User: The target is an HTH arsR-type domain-containing protein from Sphingomonadaceae.

Target sequence: MNALQVMSALAQTSRFEAFRVLVDALPEGMASSDIAAAIDTTPNTMSAHLAILERAGLVSSEKIGRSVIYRAETSTAEGLSEFLAHACQRGRTARKRHPAA

Starting antibody Fv, numbered sequentially along each chain: VH: QVQLVQSGAEVKKPGASVKVSCKASGYTFLYGMLSWVRQAPGQGIEWMGWIIQFYDVTNYAQKVQGRVTMTTDRSTSTAYMDLRSLRSDDTAVYYCARNAQDFGLDVSNPEGMDVWGQGTTVTVSS VL: DVVMTQSPLSLPVTLGQPASISCRSSQSVDLSKRNRYLNWFQQRPGQSPRRLIYKASNRDSGVPDRFSGSGSGTDFTLKISRVEAEDVGFYYCMQDFYDPQTFGGGTKVEIK

Backbone model:
């Protein structure tokens, strides 16, 4: 997991909201048109945002029949959360100039 | 001033490849989207695909899927479209066009293809 | 894919007279009735396309006010209030609501 890639993928209003909507839709997931409707954007724009999120590992897609269903990959977001928490912990223990291991 | 400047005309034989360049200036290239379209002689305009530069995310038209690769070089603000296994019906003027939407910033911009390159004529003949 | 149908295909017009071009999409390109994702382009002979109108009715910078766009849903119109010699060329509508973005077949405007 690349923390900067994950952060940059979430650093846009529509992508952040799409991820949140998809978390709430677990485990079933949602089709891209339903996601676009939920966050009030065009299907064209949503497809581009979902491609960005998918490349960052924040969502996955699966063909079910003729539909493509997207699901949030919460483990990617949890990985970022753990990365940030660890970084903050190292700051608290690094007063001797020895970073936390 | 926003500009898209494309590489020069190409003459190719069937089965060859062509790589068209599109150099951008006058705007923040990094978070943009560039679309590639083509126009066969006496025909309308056909969409080929788009690339979002920073994220290196592409979407290709089904008609050219498997034969096209779109890439960018961030250091030169240049996009490339590589079309392989050329056929005579690939003869067209190829355009890059900027989508005004900026996918890296939470900023509202005019949408659609607002700035176009001058076009690159590709002729495929035996 | 959304099919964009333009009419007429050829439009001979007398200098100084109005011209009107129709574009119909096979599906609505309106987002919640607030924005209409329909664009108009002009292609003069030997030139690349130039955007005239975005979001159905907004003129791009530097586009003369004799050009106006209107419509919603599936039916859109480009009007030129008084055709000038420099308006000769092809006009295309394009929708950017759905992926892939699709263009109309074009309308040739010429002076008769």
């Amino acid at each position: 997991m690349n923390a900067l890639q994950v952060m940059s993928a979430l650093a846009q209003t529509s992508r952040f909201e799409a991820f949140r909507v998809l978390v709430d839709a677990l485990p079933e997931g949602m089709a891209s048109s339903d996601i676009a409707a939920a966050i009030d954007t065009t299907p064209n724009t949503m497809s581009a945002h979902l491609a960005i999120l998918e490349r960052a590992g924040l969502v996955s897609s699966e063909k079910i029949g003729r539909s493509v269903i997207y699901r949030a990959e919460t483990s990617t977001a949890e990985g970022l959360s753990e990365f940030l928490a660890h970084a903050c912990q190292r700051g608290r223990t690094a007063r001797k100039r020895h970073p936390a291991a | 001033q926003v500009q898209l400047v494309q590489s020069g005309a190409e003459v190719k034989k069937p089965g060859a490849s062509v790589k068209v360049s599109c150099k951008a200036s006058g705007y923040t290239f990094l978070y943009g989207m560039l679309s590639w379209v083509r126009q066969a002689p006496g025909q309308g305009i056909e969409w080929m695909g788009w690339i979002i530069q920073f994220y290196d995310v592409t979407n290709y038209a089904q008609k050219v899927q498997g034969r096209v690769t779109m890439t960018t070089d961030r250091s030169t603000s240049t996009a490339y479209m590589d079309l392989r296994s050329l056929r005579s019906d690939d003869t067209a003027v190829y355009y890059c066009a900027r989508n005004a939407q900026d996918f890296g910033l939470d900023v509202s911009n005019p949408e659609g293809m607002d700035v176009w390159g001058q076009g690159t004529t590709v002729t495929v003949s035996s | 894919d959304v099919v964009m149908t333009q009419s007429p295909l050829s439009l001979p017009v007398t200098l100084g007279q109005p011209a009107s071009i129709s574009c119909r999409s096979s599906q609505s390109v309106d987002l919640s009735k607030r924005n209409r994702y329909l664009n108009w382009f002009q292609q003069r002979p030997g030139q690349s396309p130039r955007r005239l109108i975005y979001k159905a009715s907004n003129r791009d910078s530097g586009v003369p006010d004799r050009f106006s766009g209107s419509g919603s849903g599936t039916d859109f119109t480009l009007k030129i209030s008084r055709v000038e010699a420099e308006d000769v060329g092809f006009y295309y509508c394009m929708q950017d609501f759905y992926d892939p973005q699709t263009f109309g077949g074009g309308t040739k405007v010429e002076i008769k």

Advisor: Every structure and binding effect discussed here is a computed prediction, not a measurement.

User: What happens with valine in place of VH Tyr55, tyrosine in place of VH Phe103 and lysine in place of VL Leu31?

Advisor: This candidate is predicted to weaken binding greatly, and its placement becomes uncertain. Tyr55 originally hydrogen-bonds to target Ser8, Arg15 and Arg55, Phe103 rests against target Ala48, His49 and Ile52, and Leu31 meets target Asp40 and Thr41. Valine lacks tyrosine's reach and hydroxyl, but any of the three mutations could be responsible.

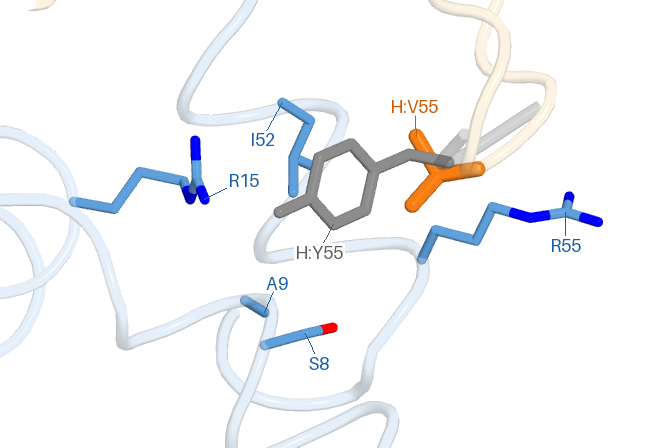
Valine (orange, new) in place of VH Tyr55 (gray, old), overlaid on the earlier pose near target Ser8, Arg15, Ile52 and Arg55 (blue). Dashes in these pictures mark polar contacts in a single prediction; the discussion ignores those that don't recur across predictions.

User: What about tyrosine in place of VH Asp56 and asparagine in place of VH Val57?

Advisor: Predicted binding weakens sharply, with no reliable pose. In the starting design, Asp56 forms a salt bridge with target Arg55, while Val57 lies against target Ala51, Ile52 and Arg55. Removing the charge and making its greasy neighbor polar probably suits this helix poorly.

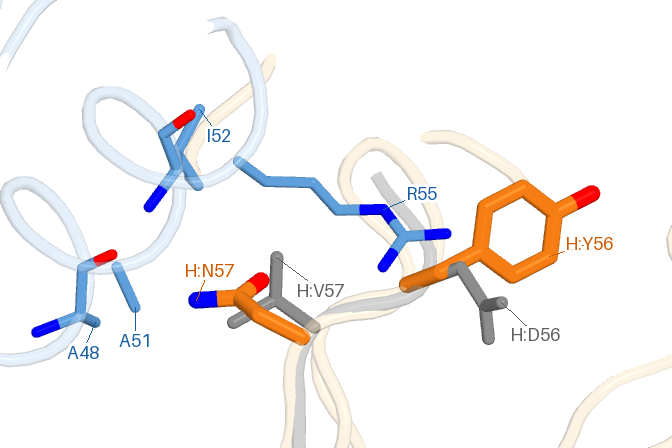
Tyrosine and asparagine in place of VH Asp56 and Val57, overlaid on the earlier pose near target Ala51, Ile52 and Arg55.

User: And tyrosine in place of VH Trp50, with asparagine in place of VH Asp106?

Advisor: The pair is predicted to weaken binding severely, leaving the pose unresolved. Trp50 covers target Ala48, and Asp106 hydrogen-bonds to target Thr13. The smaller ring, the lost charge or both may matter.

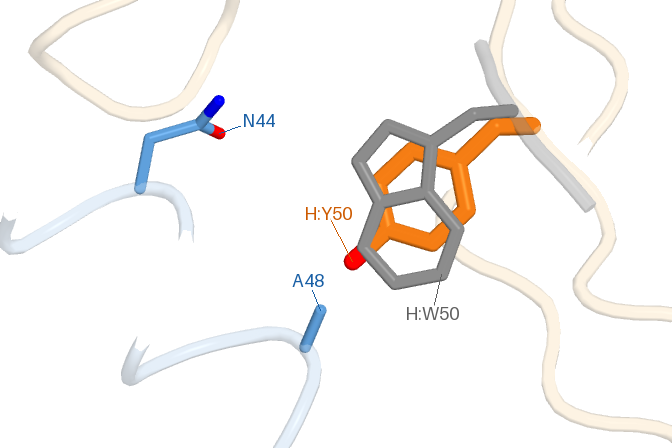
Tyrosine in place of VH Trp50, near target Asn44 and Ala48.

User: Next is asparagine in place of VL Asp96 and valine in place of VL Asp99.

Advisor: These are predicted to strengthen binding, and the candidate becomes the running best. Both positions keep their contacts with target Asn44, a backbone hydrogen bond from 96 and side-chain contact from 99. VH Asn59 also gains a hydrogen bond to target Ser47. Neither aspartate had a salt bridge to the target, so shedding their charges may make burial easier.

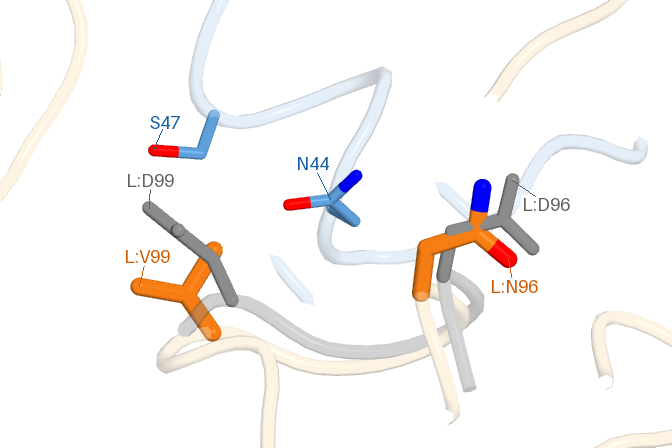
Asparagine and valine in place of VL Asp96 and Asp99, near target Asn44 and Ser47.

User: How does tyrosine in place of VL Phe97 fare?

Advisor: Predicted binding is essentially unchanged, so the running best keeps phenylalanine. Either ring sits against target Thr42 and Pro43, with a backbone-to-backbone hydrogen bond to target Asn44. The hydroxyl adds no contact.

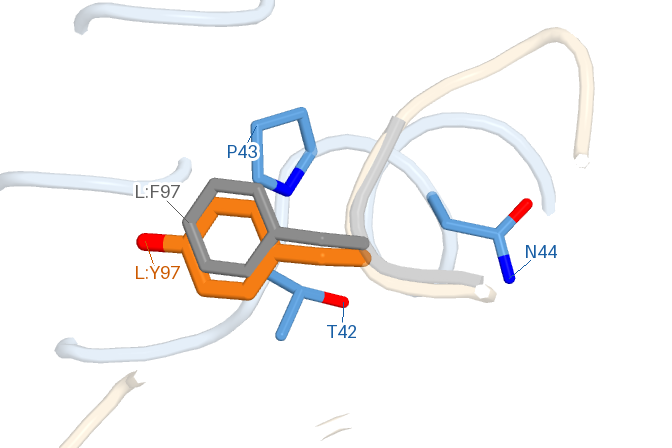
Tyrosine in place of VL Phe97, beside target Thr42, Pro43 and Asn44.

User: What does lysine in place of VH Leu105 do?

Advisor: It is predicted to strengthen binding and joins the running best. Leucine had no stable target contact, lysine only grazes target Gln12, and VH Tyr55 loses its hydrogen bond to the backbone of target Ser8. These contacts do not explain the gain.

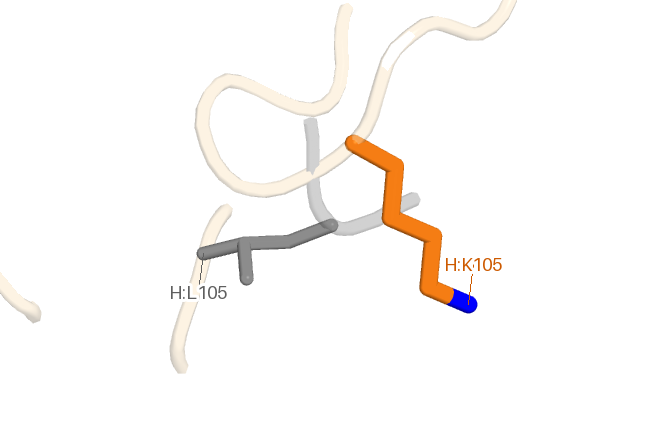
Lysine in place of VH Leu105, with no target residue close enough to show.

User: And leucine in place of VH Asp106?

Advisor: Binding is predicted to weaken, so aspartate stays. In the running best it hydrogen-bonds to target Gln12 and to the side chain and backbone of target Thr13. Leucine merely leans on target Ala11 and Gln12. VH Tyr55 regains its bond to target Ser8 and VH Pro110 meets target Thr45, but that apparently cannot replace the polar network.

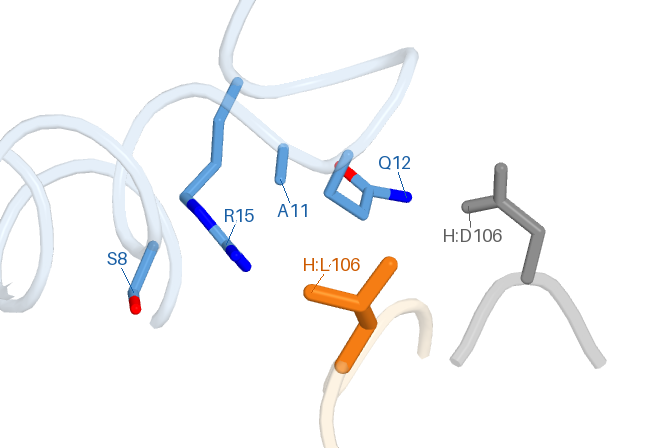
Leucine in place of VH Asp106, with the old binder overlaid on the new pose near target Ala11, Gln12 and Arg15.

User: Suppose aspartate goes in place of VH Tyr55 and asparagine in place of VH Asp106.

Advisor: A large weakening is predicted, without a dependable pose. Tyr55 had lain against target Ser8 and Ile52 while hydrogen-bonding to target Arg15. Aspartate might seem a good partner for arginine, but it cannot supply the ring's surface. The simultaneous change beside target Gln12 and Thr13 prevents assigning blame.

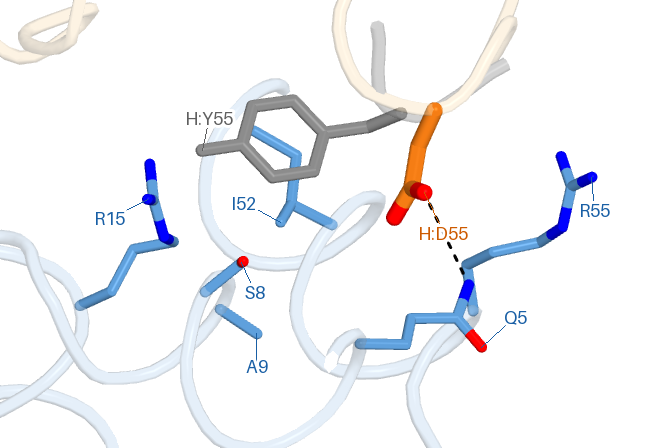
Aspartate in place of VH Tyr55, near target Ser8, Arg15, Ile52 and Arg55.

User: What about asparagine in place of VH Gly104 and histidine in place of VL Tyr98?

Advisor: Together they are predicted to strengthen binding, and both enter the running best. Asn104 brushes target Ala11 and Gln12, where glycine had no lasting contact. His98 gives up tyrosine's contact with target Pro43 and skims target Asn44. The benefit may be indirect: the VH Lys105 backbone now hydrogen-bonds to target Gln12 and VH Tyr55 settles against target Arg15, although VH Phe103 leaves target Ile52.

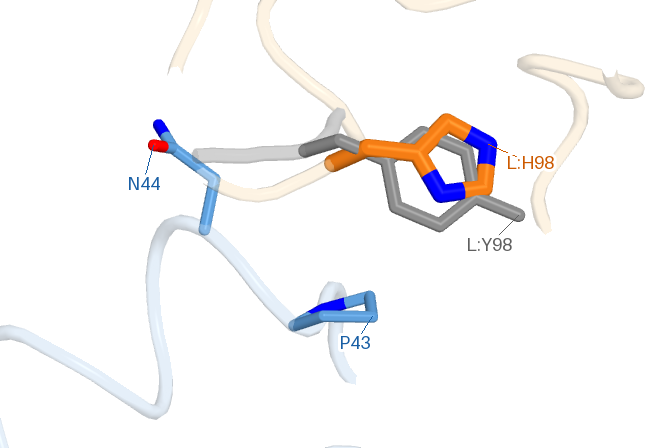
Histidine in place of VL Tyr98, near target Pro43 and Asn44.

User: How about glycine in place of VL Ser32 and leucine in place of VL Phe97?

Advisor: This is predicted to weaken binding and is set aside. Leu97 preserves the ring's contacts with target Thr42, Pro43 and Asn44. Glycine loses serine's hydrogen bond to target Asp40, and VL Leu31 comes away from target Asp40 and Thr41. That loosened loop is a plausible cause, though it is not isolated.

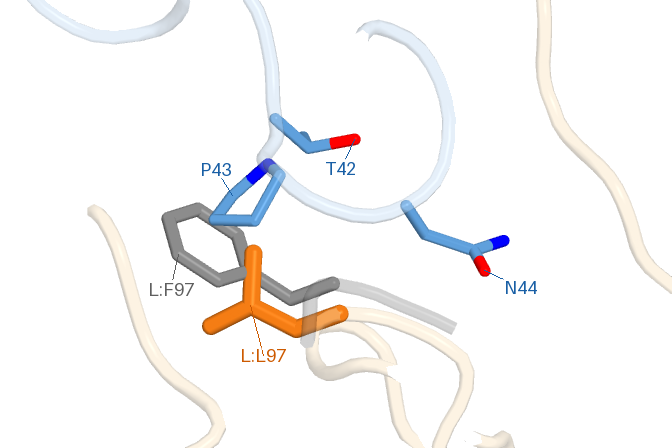
Leucine in place of VL Phe97, beside target Thr42, Pro43 and Asn44.

User: Consider glutamine in place of VH Asp56, with tyrosine in place of both VH Phe103 and VL Ser32.

Advisor: The prediction is much weaker binding. Gln56 loses the salt bridge and backbone hydrogen bond to target Arg55. Tyr32 touches target Asp40 without serine's hydrogen bond, and VH Asp106 sits less snugly against target Thr13. Tyr103 keeps phenylalanine's contacts and adds target Ile52, so the lost polar bonds look the likelier cause.

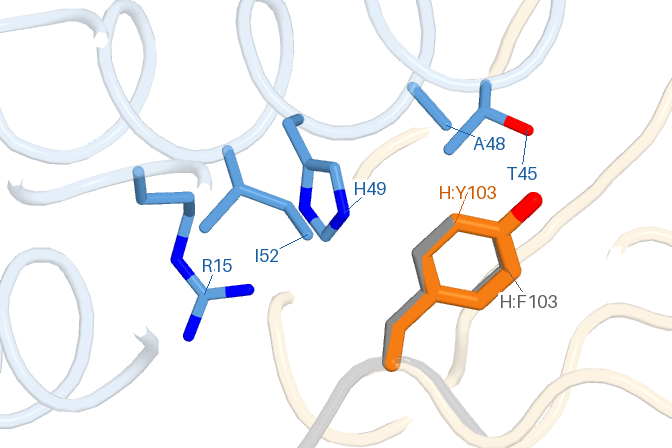
Tyrosine in place of VH Phe103, near target Arg15, Ala48, His49 and Ile52.

User: What about threonine in place of both VH Phe103 and VH Lys105, plus valine in place of VL Phe97?

Advisor: These are predicted to weaken binding markedly. Neither threonine holds the target, so the ring contact with target Ala48 and His49 disappears, along with backbone hydrogen bonds to target Arg15 and Gln12. Val97 no longer reaches target Pro43. VH Asp106 trades its bonds to target Thr13 for a salt bridge with target Arg15. Short, branched side chains seem unable to fill this interface.

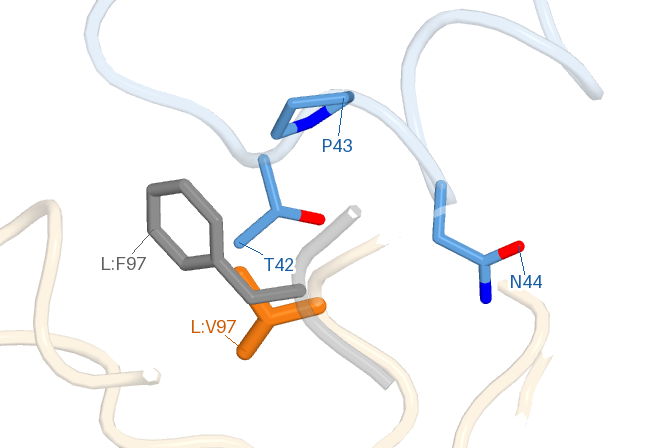
Valine in place of VL Phe97, near target Thr42, Pro43 and Asn44.

User: And asparagine in place of both VH Asp56 and VH Asp106?

Advisor: Weaker binding is predicted, so both aspartates remain. Asn106 keeps the hydrogen bonds to target Thr13 and adds one to target Gln12. Asn56 keeps its backbone bond to target Arg55 but cannot form the salt bridge. With shape and hydrogen bonding largely preserved, charge probably matters at one or both positions.

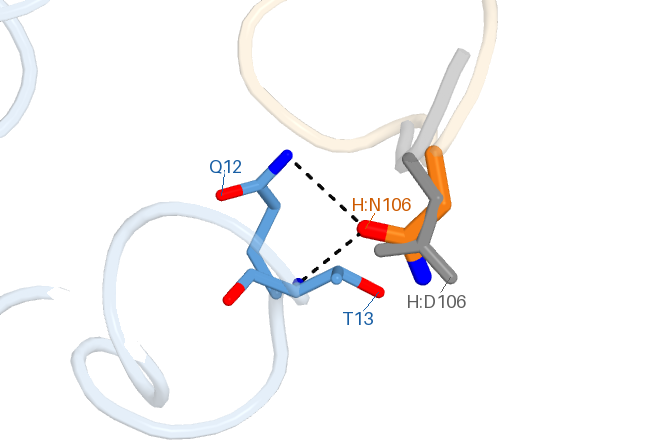
Asparagine in place of VH Asp106, beside target Gln12 and Thr13.

User: What comes of valine in place of VL Gln101?

Advisor: It is predicted to weaken binding and is not kept. Both residues make only glancing contact with target Asn44, and VH Ile52 and VH Phe103 actually gain contact with target Ile52. The contacts leave this loss unexplained.

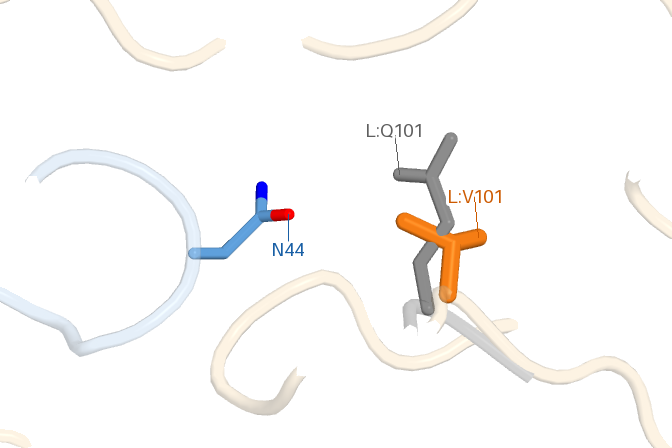
Valine in place of VL Gln101, near target Asn44.

User: How about tryptophan in place of VH Tyr55 and alanine in place of VH Asp106?

Advisor: Predicted binding weakens. Tryptophan covers target Ser8, Ala9 and Ile52 and makes a backbone hydrogen bond to target Arg55, but loses tyrosine's bond to target Arg15. Alanine exchanges the bonds to target Thr13 for a backbone bond to target Gln12. VH Ile52 and VH Phe103 gain nonpolar contact too, which seemingly does not repay the lost side-chain hydrogen bonds.

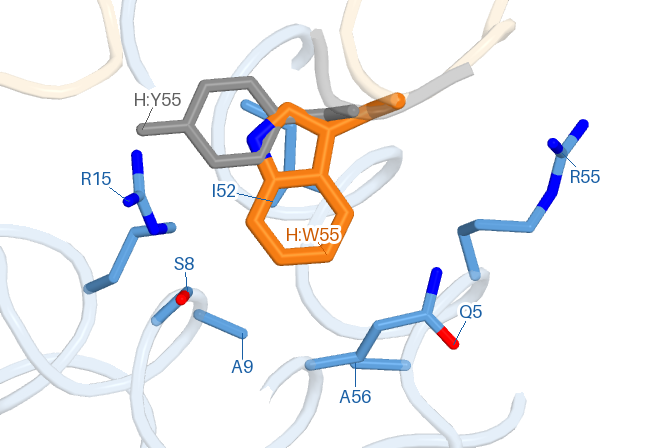
Tryptophan in place of VH Tyr55, near target Ser8, Ala9, Arg15, Ile52 and Arg55.

User: And tyrosine in place of VL Ser32, with serine in place of VL Tyr37?

Advisor: The swap is predicted to weaken binding. Tyr32 loses the hydrogen bond to target Asp40, and Ser37 scarcely reaches target Thr42, where the ring had rested. VL Asn35 moves against that threonine, but VL Leu31 leaves target Asp40 and Thr41. The original arrangement of small and large residues appears to fit better.

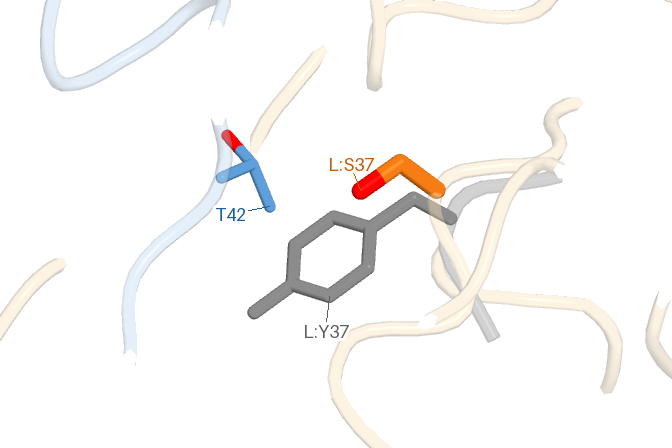
Serine in place of VL Tyr37, near target Thr42.

User: What about proline in place of VH Gln53, aspartate in place of VH Pro110 and tyrosine in place of VL Phe97?

Advisor: The combination is predicted to strengthen binding and becomes the running best. Position 53 has no persistent target contact either way, and the light touch at 110 shifts from target Thr42 and Thr45 to Asn44 and Thr45. Tyr97 keeps phenylalanine's contacts, while VH Phe103 regains target Ile52. Tyrosine alone was neutral earlier, so the VH mutations may help, perhaps through loop shape.

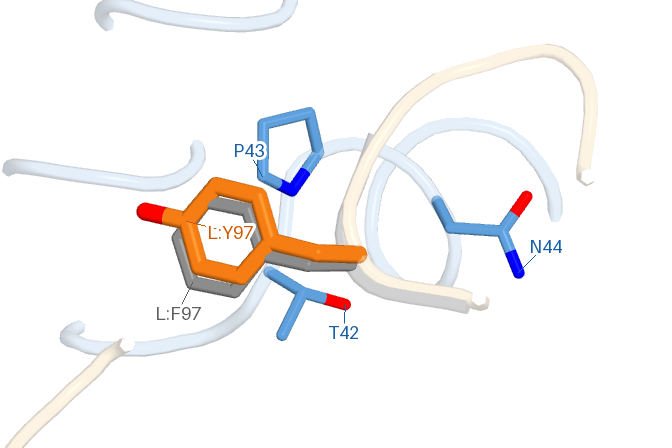
Tyrosine in place of VL Phe97, against target Thr42, Pro43 and Asn44.

User: Which design is best overall, and what does this target want?

Advisor: That last candidate is best, with a confidently modelled interface and much stronger predicted binding than the start. It carries VH Pro53, Asn104, Lys105 and Asp110, and VL Asn96, Tyr97, His98 and Val99.

Its sequence is: VH: QVQLVQSGAEVKKPGASVKVSCKASGYTFLYGMLSWVRQAPGQGIEWMGWIIPFYDVTNYAQKVQGRVTMTTDRSTSTAYMDLRSLRSDDTAVYYCARNAQDFNKDVSNDEGMDVWGQGTTVTVSS VL: DVVMTQSPLSLPVTLGQPASISCRSSQSVDLSKRNRYLNWFQQRPGQSPRRLIYKASNRDSGVPDRFSGSGSGTDFTLKISRVEAEDVGFYYCMQNYHVPQTFGGGTKVEIK

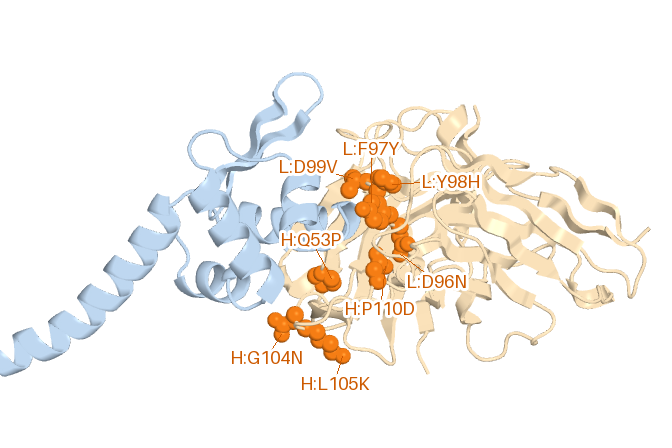
The final complex, with the target pale blue, the binder pale orange and side chains that differ from the start as orange spheres.

The predictions favor aromatic and nonpolar side chains against target Ala48, His49, Ala51 and Ile52, supplied by VH Trp50, Tyr55, Val57 and Phe103. Around them, they favor specific polar partners: VH Tyr55 for target Arg15, VH Asp56 for target Arg55 and VH Asp106 for target Thr13.

Along target Asp40 to Asn44, they favor VL Leu31 and Tyr37, either phenylalanine or tyrosine at VL 97, and uncharged residues at VL 96 and 99. Serine at VL 32 and glutamine at VL 101 also seem worth keeping.

The predictions disfavor shrinking the contacting rings, neutralizing VH Asp56 and Asp106, or trading side-chain hydrogen bonds for bulk, though much of this evidence comes from combined mutations. The predicted gains come mostly from the interface's edges, with its central side chains left in place.